User: The target is a putative transcriptional regulator from Bacteroidota: MDIKRVERISKALSDPSRIKILQSVSKKKTCLYCTEIGDIIDLAQPSISHHLKQLVDADLIISEKEGRSVKYRLNNEVIDDYTKFLTDLKV

The starting design is a 65-residue minibinder: PEEILKEYAPIYAERAIAIKSLLKNGEELNDERAIRKAAGSMYYLARWMNGKISAEEAVRRINNI

Here is the predicted structure of the unmutated complex.
């Protein structure tokens, strides 16, 4: 994992709302619709959509179109690479 | 630069377990603030590694998280 990706992922994880969104997506093995996230995270829908875009842009979640709706799921490969990078700093 | 990494590396290794548990298991760890602070610290270290800020600025920013 290169340092430019590490920077983007770290920035995306630096917000309490985005962490709560990730927790919600993680609890569901498939994914949540944006409206379902709004029911769990007490934020307005435009704010949730903004946070989801930042998480997608950091590759932490994957969006999938399903009919007229969008579903979100964790990108386990990126999460594993990021946490491995962190543990490798331990020496 | 290696001295800075040595100072922060144990903190990040400890936080990597928390981040992995939160993100992969869906567990609600008590300490979202600690995860956020660890990620914010890594953000500034990565900016230093990318040549965008000095080591002194990185330490200053990390201390203000």
């Amino acid at each position: 994992m290169d340092i430019k990706r590490v920077e983007r992922i770290s920035k995306a994880l630096s917000d309490p709302s985005r962490i709560k969104i990730l927790q919600s997506v993680s609890k569901k093995k498939t994914c949540l619709y944006c409206t379902e996230i709004g029911d769990i995270i007490d934020l307005a829908q435009p704010s949730i959509s903004h946070h989801l875009k930042q998480l997608v842009d950091a590759d932490l979640i994957i969006s999938e179109k399903e009919g007229r709706s969008v579903k979100y799921r964790l990108n386990n490969e990126v999460i594993d690479d990021y946490t491995k990078f962190l543990t490798d700093l331990k020496v | 630069p290696e001295e800075i990494l040595k100072e922060y590396a144990p903190i990040y290794a400890e936080r990597a377990i928390a981040i992995k548990s939160l993100l992969k298991n869906g567990e609600e760890l008590n300490d979202e603030r600690a995860i956020r602070k660890a990620a914010g610290s890594m953000y500034y270290l990565a900016r230093w590694m990318n040549g965008k800020i000095s080591a002194e600025e990185a330490v200053r920013r990390i201390n203000n998280i």

Where do they meet?

Expert: Two binder helices lie against a mostly helical site. The target offers hydrophobic residues such as Ile3, Leu13, Tyr82 and Leu86, alongside charged ones such as Glu7 and Asp80. All structures here are computed, and each effect reflects how a prediction model scores the interface, not a measurement.

User: What does the binder mutation p.Asn50Ile do in the first round?

Expert: Asn50, in helix 2, touches target Lys4 and hydrogen-bonds to target Glu7 and the Ile3 backbone. Predicted binding is essentially unchanged. Isoleucine touches all three without hydrogen bonds, suggesting those bonds are dispensable. The starting design stays.

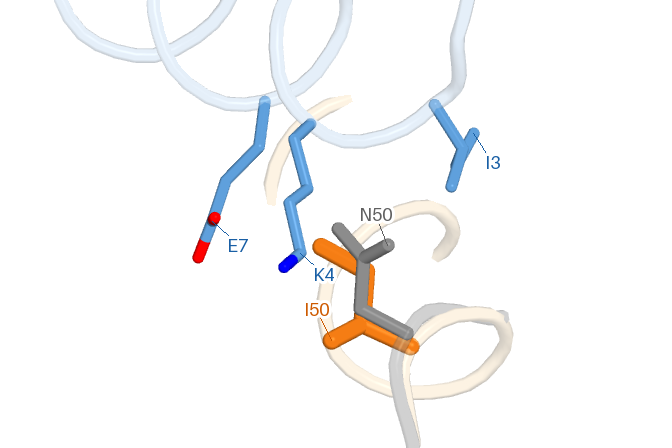
Close-up of p.Asn50Ile, with the old side chain gray, the new one orange, and target Ile3, Lys4 and Glu7 blue. Here and below, any dashes link polar atoms that lie close in one sampled model; a bond that most other predictions lack is treated as absent in the text.

User: And p.Glu32Gly?

Expert: Glu32, in helix 2, only grazes target Pro16, Ile19 and Lys20. The mutation is expected neither to help nor to hurt. Glycine makes no lasting contact, but there is probably little to lose.

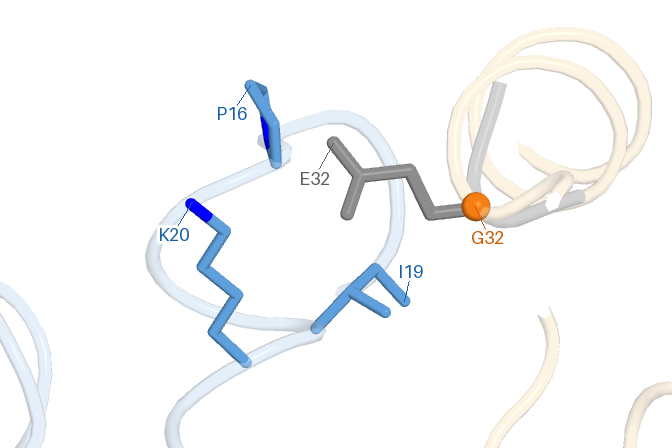
p.Glu32Gly beside target Pro16, Ile19 and Lys20.

User: What about p.Arg47Asn?

Expert: Arg47, in helix 2, forms a salt bridge with target Glu7. The mutation is expected to reduce affinity. The variant cannot be placed reliably, so its contacts are uncertain, but a short, neutral asparagine would forfeit the charge pairing.

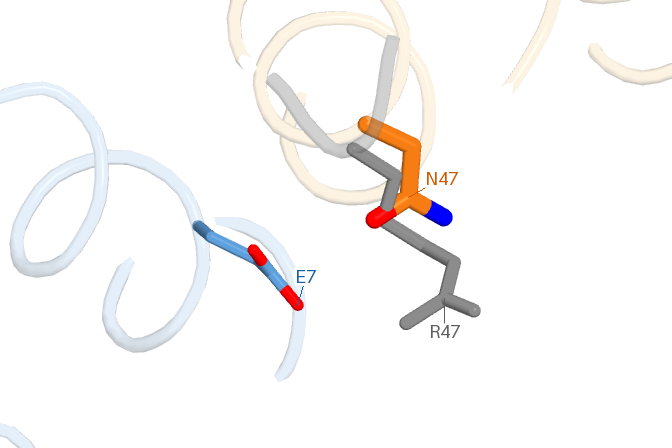
p.Arg47Asn overlaid on the earlier design's pose, with target Glu7.

User: How does p.Met42Thr fare?

Expert: Met42, in helix 2, rests against target Val6, Ser10, Phe85 and Leu86. The variant is about level by the score. Threonine meets target Ser10, Tyr82 and Leu86, while binder Leu45 reaches target Leu89, perhaps compensating for the smaller side chain.

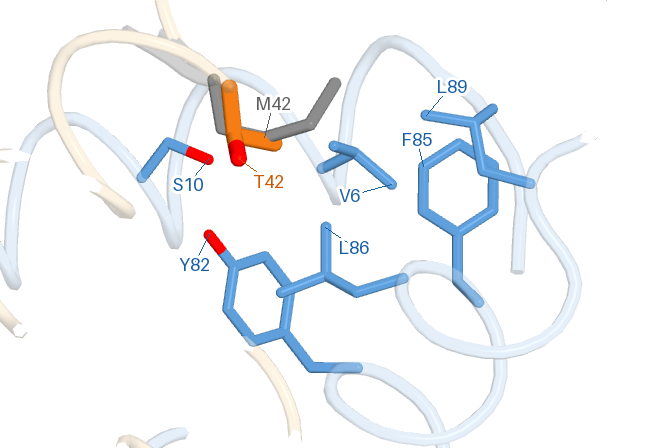
p.Met42Thr among target Val6, Ser10, Tyr82, Phe85, Leu86 and Leu89.

User: And p.Lys20Leu?

Expert: Lys20, in helix 1, touches target Thr83. Predicted binding is greatly improved, making this the best design so far. Leucine keeps that contact and adds target Tyr82. Binder Ala13 trades target Lys90 for Leu86 and Leu89, though binder Leu22 and Leu23 lose some packing. A nonpolar side chain probably suits this hydrophobic patch, where burying a charge is costly.

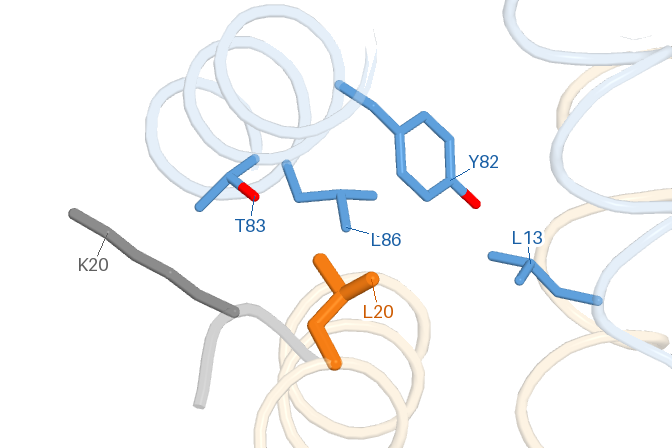
p.Lys20Leu with target Leu13, Tyr82, Thr83 and Leu86.

User: With Leu20 carried forward, what does p.Tyr43Glu do?

Expert: Tyr43, in helix 2, lies along target Glu7, Ser10 and Lys11. Predicted binding stays about the same. Glutamate retains the Ser10 and Lys11 contacts, and attraction to that lysine may offset losing the ring.

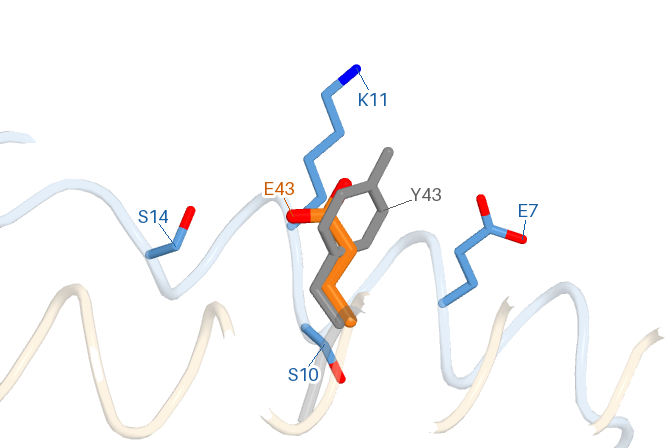
p.Tyr43Glu with target Glu7, Ser10, Lys11 and Ser14.

User: What about p.Leu20Glu?

Expert: Leu20 sits against target Tyr82 and Thr83. The variant is inferior by the score, so leucine stays. Glutamate, like lysine, touches only Thr83. Both charges trail leucine, supporting a preference for hydrophobic packing here.

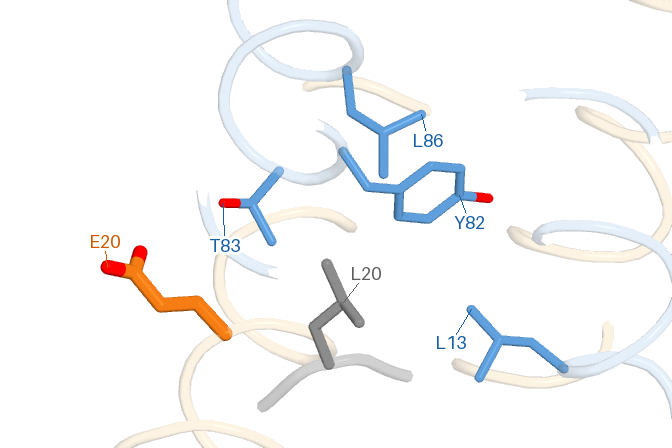
p.Leu20Glu with target Leu13, Tyr82, Thr83 and Leu86.

User: And p.Ile35Val?

Expert: Ile35, in helix 2, contacts target Pro16. Expected affinity hardly moves. Valine touches target Ile19 instead, apparently exchanging one nonpolar contact for another.

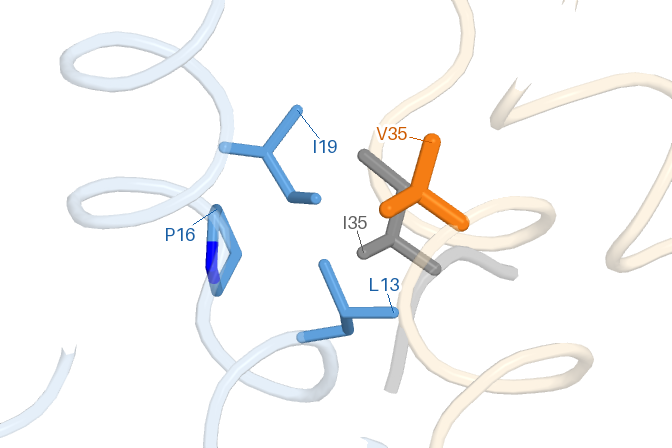
p.Ile35Val near target Leu13, Pro16 and Ile19.

User: What about the smaller side chain of p.Ile35Ala?

Expert: This round again starts from isoleucine against target Pro16, and predicted binding is again unchanged. Alanine meets target Ile19, and binder Glu32 gains contact with target Lys20. Bulk seems unnecessary at this position.

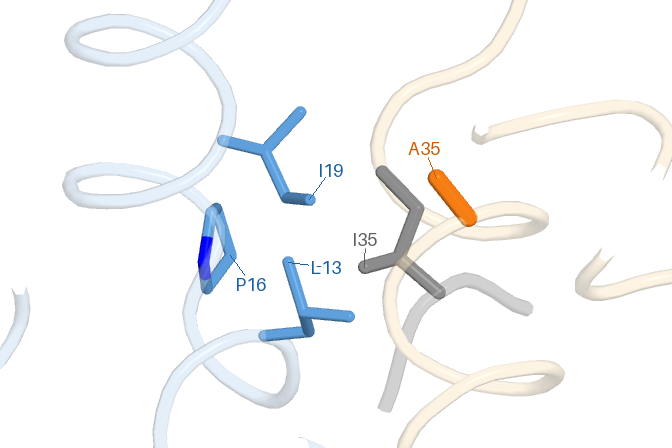
p.Ile35Ala near target Leu13, Pro16 and Ile19.

User: How does p.Glu27Tyr fare?

Expert: Glu27, in the loop between the helices, has a backbone hydrogen bond with target Gln23. The mutation is neutral by the score. Tyrosine keeps the bond, which plausibly needs no particular side chain.

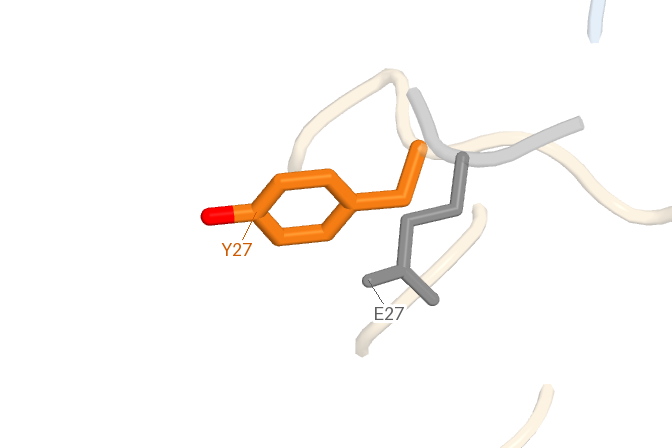
p.Glu27Tyr with the old binder overlaid on the new pose and no target residue close enough to draw.

User: And p.Ile17His?

Expert: Ile17, in helix 1, touches target Leu86 and Lys90. No real change in affinity is expected. Histidine keeps only Leu86, suggesting the lysine contact contributes little.

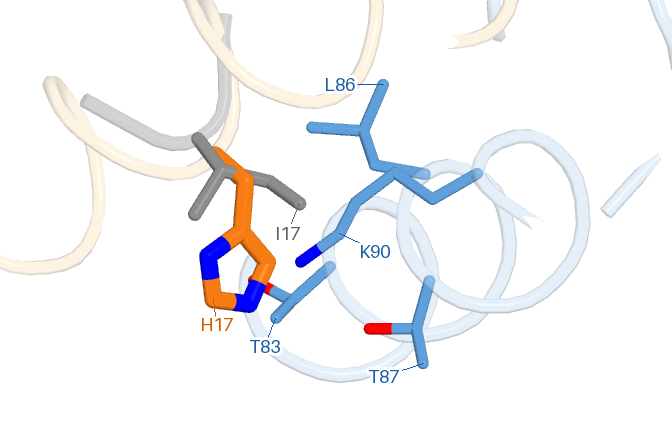
p.Ile17His with target Thr83, Leu86, Thr87 and Lys90.

User: What does p.Arg36Ala do?

Expert: In the best design so far, Arg36 of helix 2 contacts target Pro16. Predicted binding holds steady. Alanine fits against target Ser14, Asp15 and Pro16, so arginine's length and charge appear optional here.

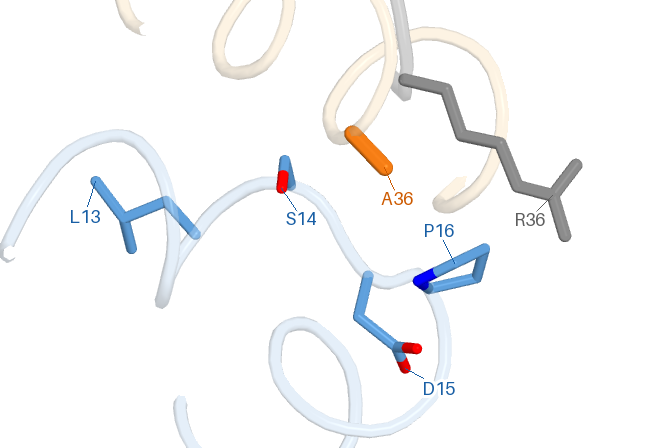
p.Arg36Ala beside target Leu13, Ser14, Asp15 and Pro16.

User: And p.Glu27Gln?

Expert: Glu27 has its backbone bond to target Gln23. The variant scores about the same. Glutamine preserves that bond, and removing the negative charge seems to matter little.

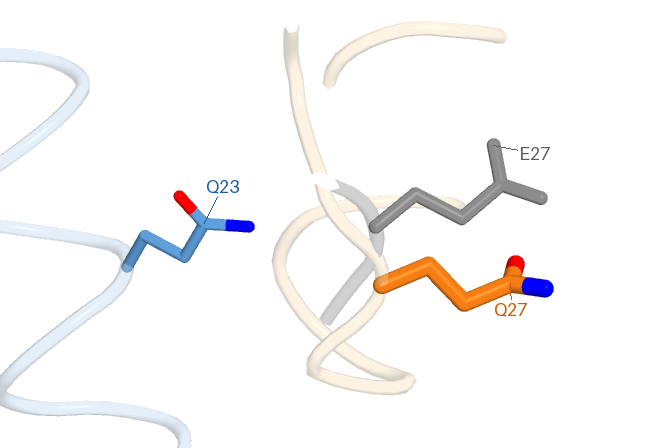
p.Glu27Gln with target Gln23, the old binder overlaid on the new pose.

User: What about p.Leu22Ile?

Expert: Binder Leu22, in helix 1, also makes a backbone hydrogen bond with target Gln23. Predicted binding is effectively unchanged. Isoleucine has no persistent target contact, which suggests a peripheral position.

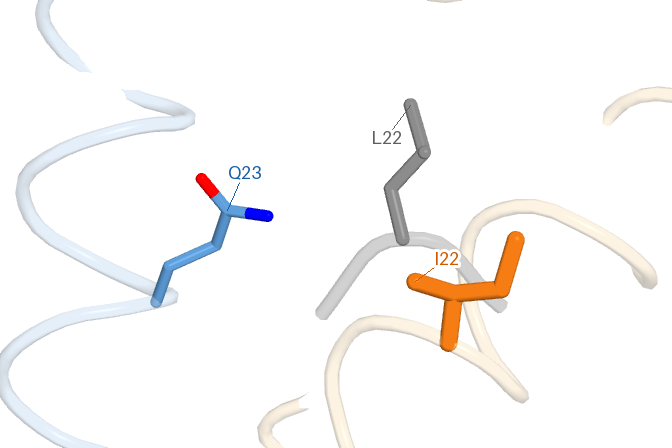
p.Leu22Ile beside target Gln23.

User: How does p.Glu27Leu fare?

Expert: The starting point is still Glu27, backbone-bonded to target Gln23. The mutation is expected to enhance affinity and joins Leu20 in the best design so far. Leu27 only brushes Gln23, while binder Met49 gains contact with target Leu89. These contacts do not clearly explain the gain, and neither does charge removal, since tyrosine and glutamine make no difference.

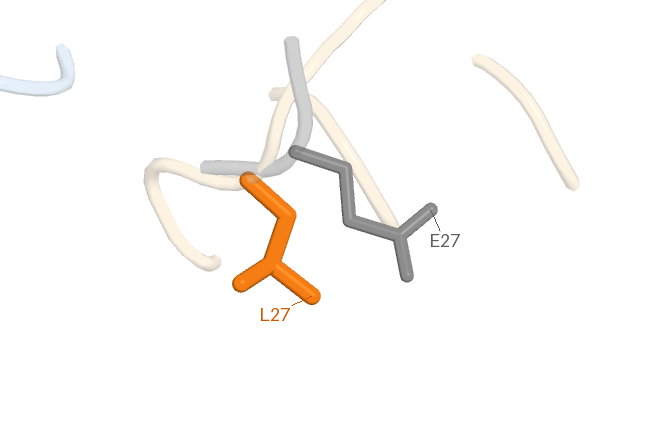
p.Glu27Leu with the old binder superposed on the new pose and no target residue near enough to show.

User: And p.Tyr43His on that design?

Expert: Tyr43 contacts target Glu7, Ser10 and Lys11. The mutation is predicted to diminish binding sharply, so tyrosine stays. Histidine merely grazes target Ser14, the binder shifts, and its Ala13 loses target Leu86 and Leu89. Since glutamate is tolerated, the likely problem is losing the contacts with target Ser10 and Lys11, along with the pose, more than losing tyrosine itself.

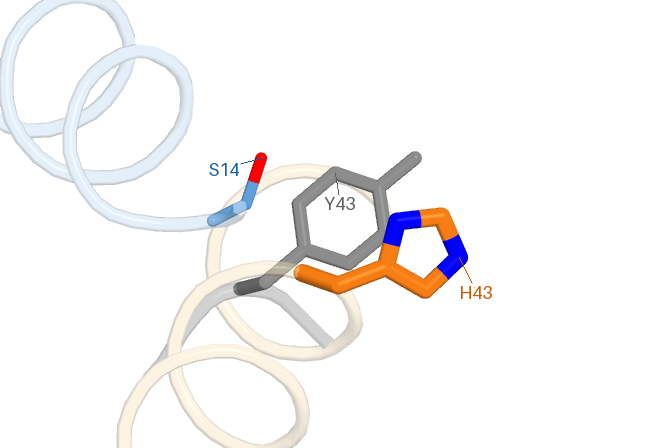
p.Tyr43His with target Ser14, the old binder overlaid on the new pose.

User: What does p.Ala39Phe do?

Expert: Ala39, in helix 2, touches target Leu13 and Ser14. The variant is superior by the score and becomes the best design so far. Phenylalanine keeps both contacts and reaches target Tyr82, probably filling hydrophobic space that alanine leaves open. Elsewhere, binder Leu27 gains the backbone bond to target Gln23, while binder Glu28 loses a salt bridge to target Lys27 and binder Met49 leaves target Leu89.

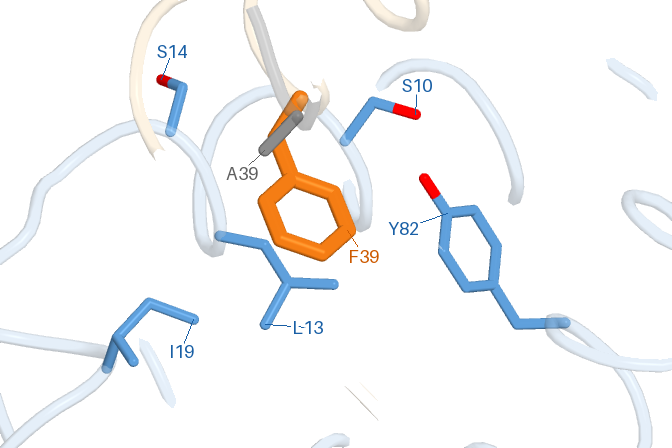
p.Ala39Phe among target Ser10, Leu13, Ser14, Ile19 and Tyr82.

User: Which design is best overall?

Expert: The one combining p.Lys20Leu, p.Glu27Leu and p.Ala39Phe. It is far superior to the start by the score, and its interface is predicted with confidence.

Its sequence is: PEEILKEYAPIYAERAIAILSLLKNGLELNDERAIRKAFGSMYYLARWMNGKISAEEAVRRINNI

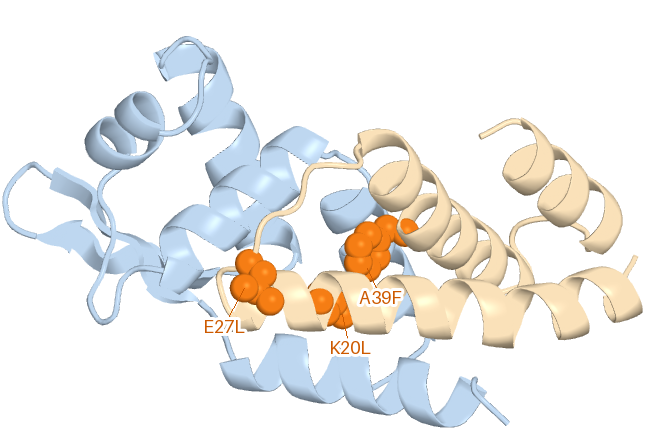
The final complex, with the target pale blue, the binder pale orange, and side chains that differ from the start as orange spheres.

User: What does this target want from a binder?

Expert: The predictions favor hydrophobic side chains reaching target Tyr82 from both binder helices: leucine at 20, the largest gain, and phenylalanine at 39. Nearby, binder Ala13, Ala16, Ile17 and Met42 cover target Leu86. Leucine is also favored at loop position 27, for unclear reasons.

Salt bridges flank this core, joining binder Arg47 and Lys52 to target Glu7, and binder Lys24 to target Asp80, though only Arg47 is probed by a mutation. Binder position 43 appears to need a side chain that stays against target Ser10 and Lys11, as tyrosine and glutamate do.

Binder positions 17, 22, 32, 35, 36, 42 and 50 tolerate the individual substitutions tried, without benefit. The predictions argue against a charge at 20, histidine at 43, and trading the arginine at 47 for a short, neutral asparagine.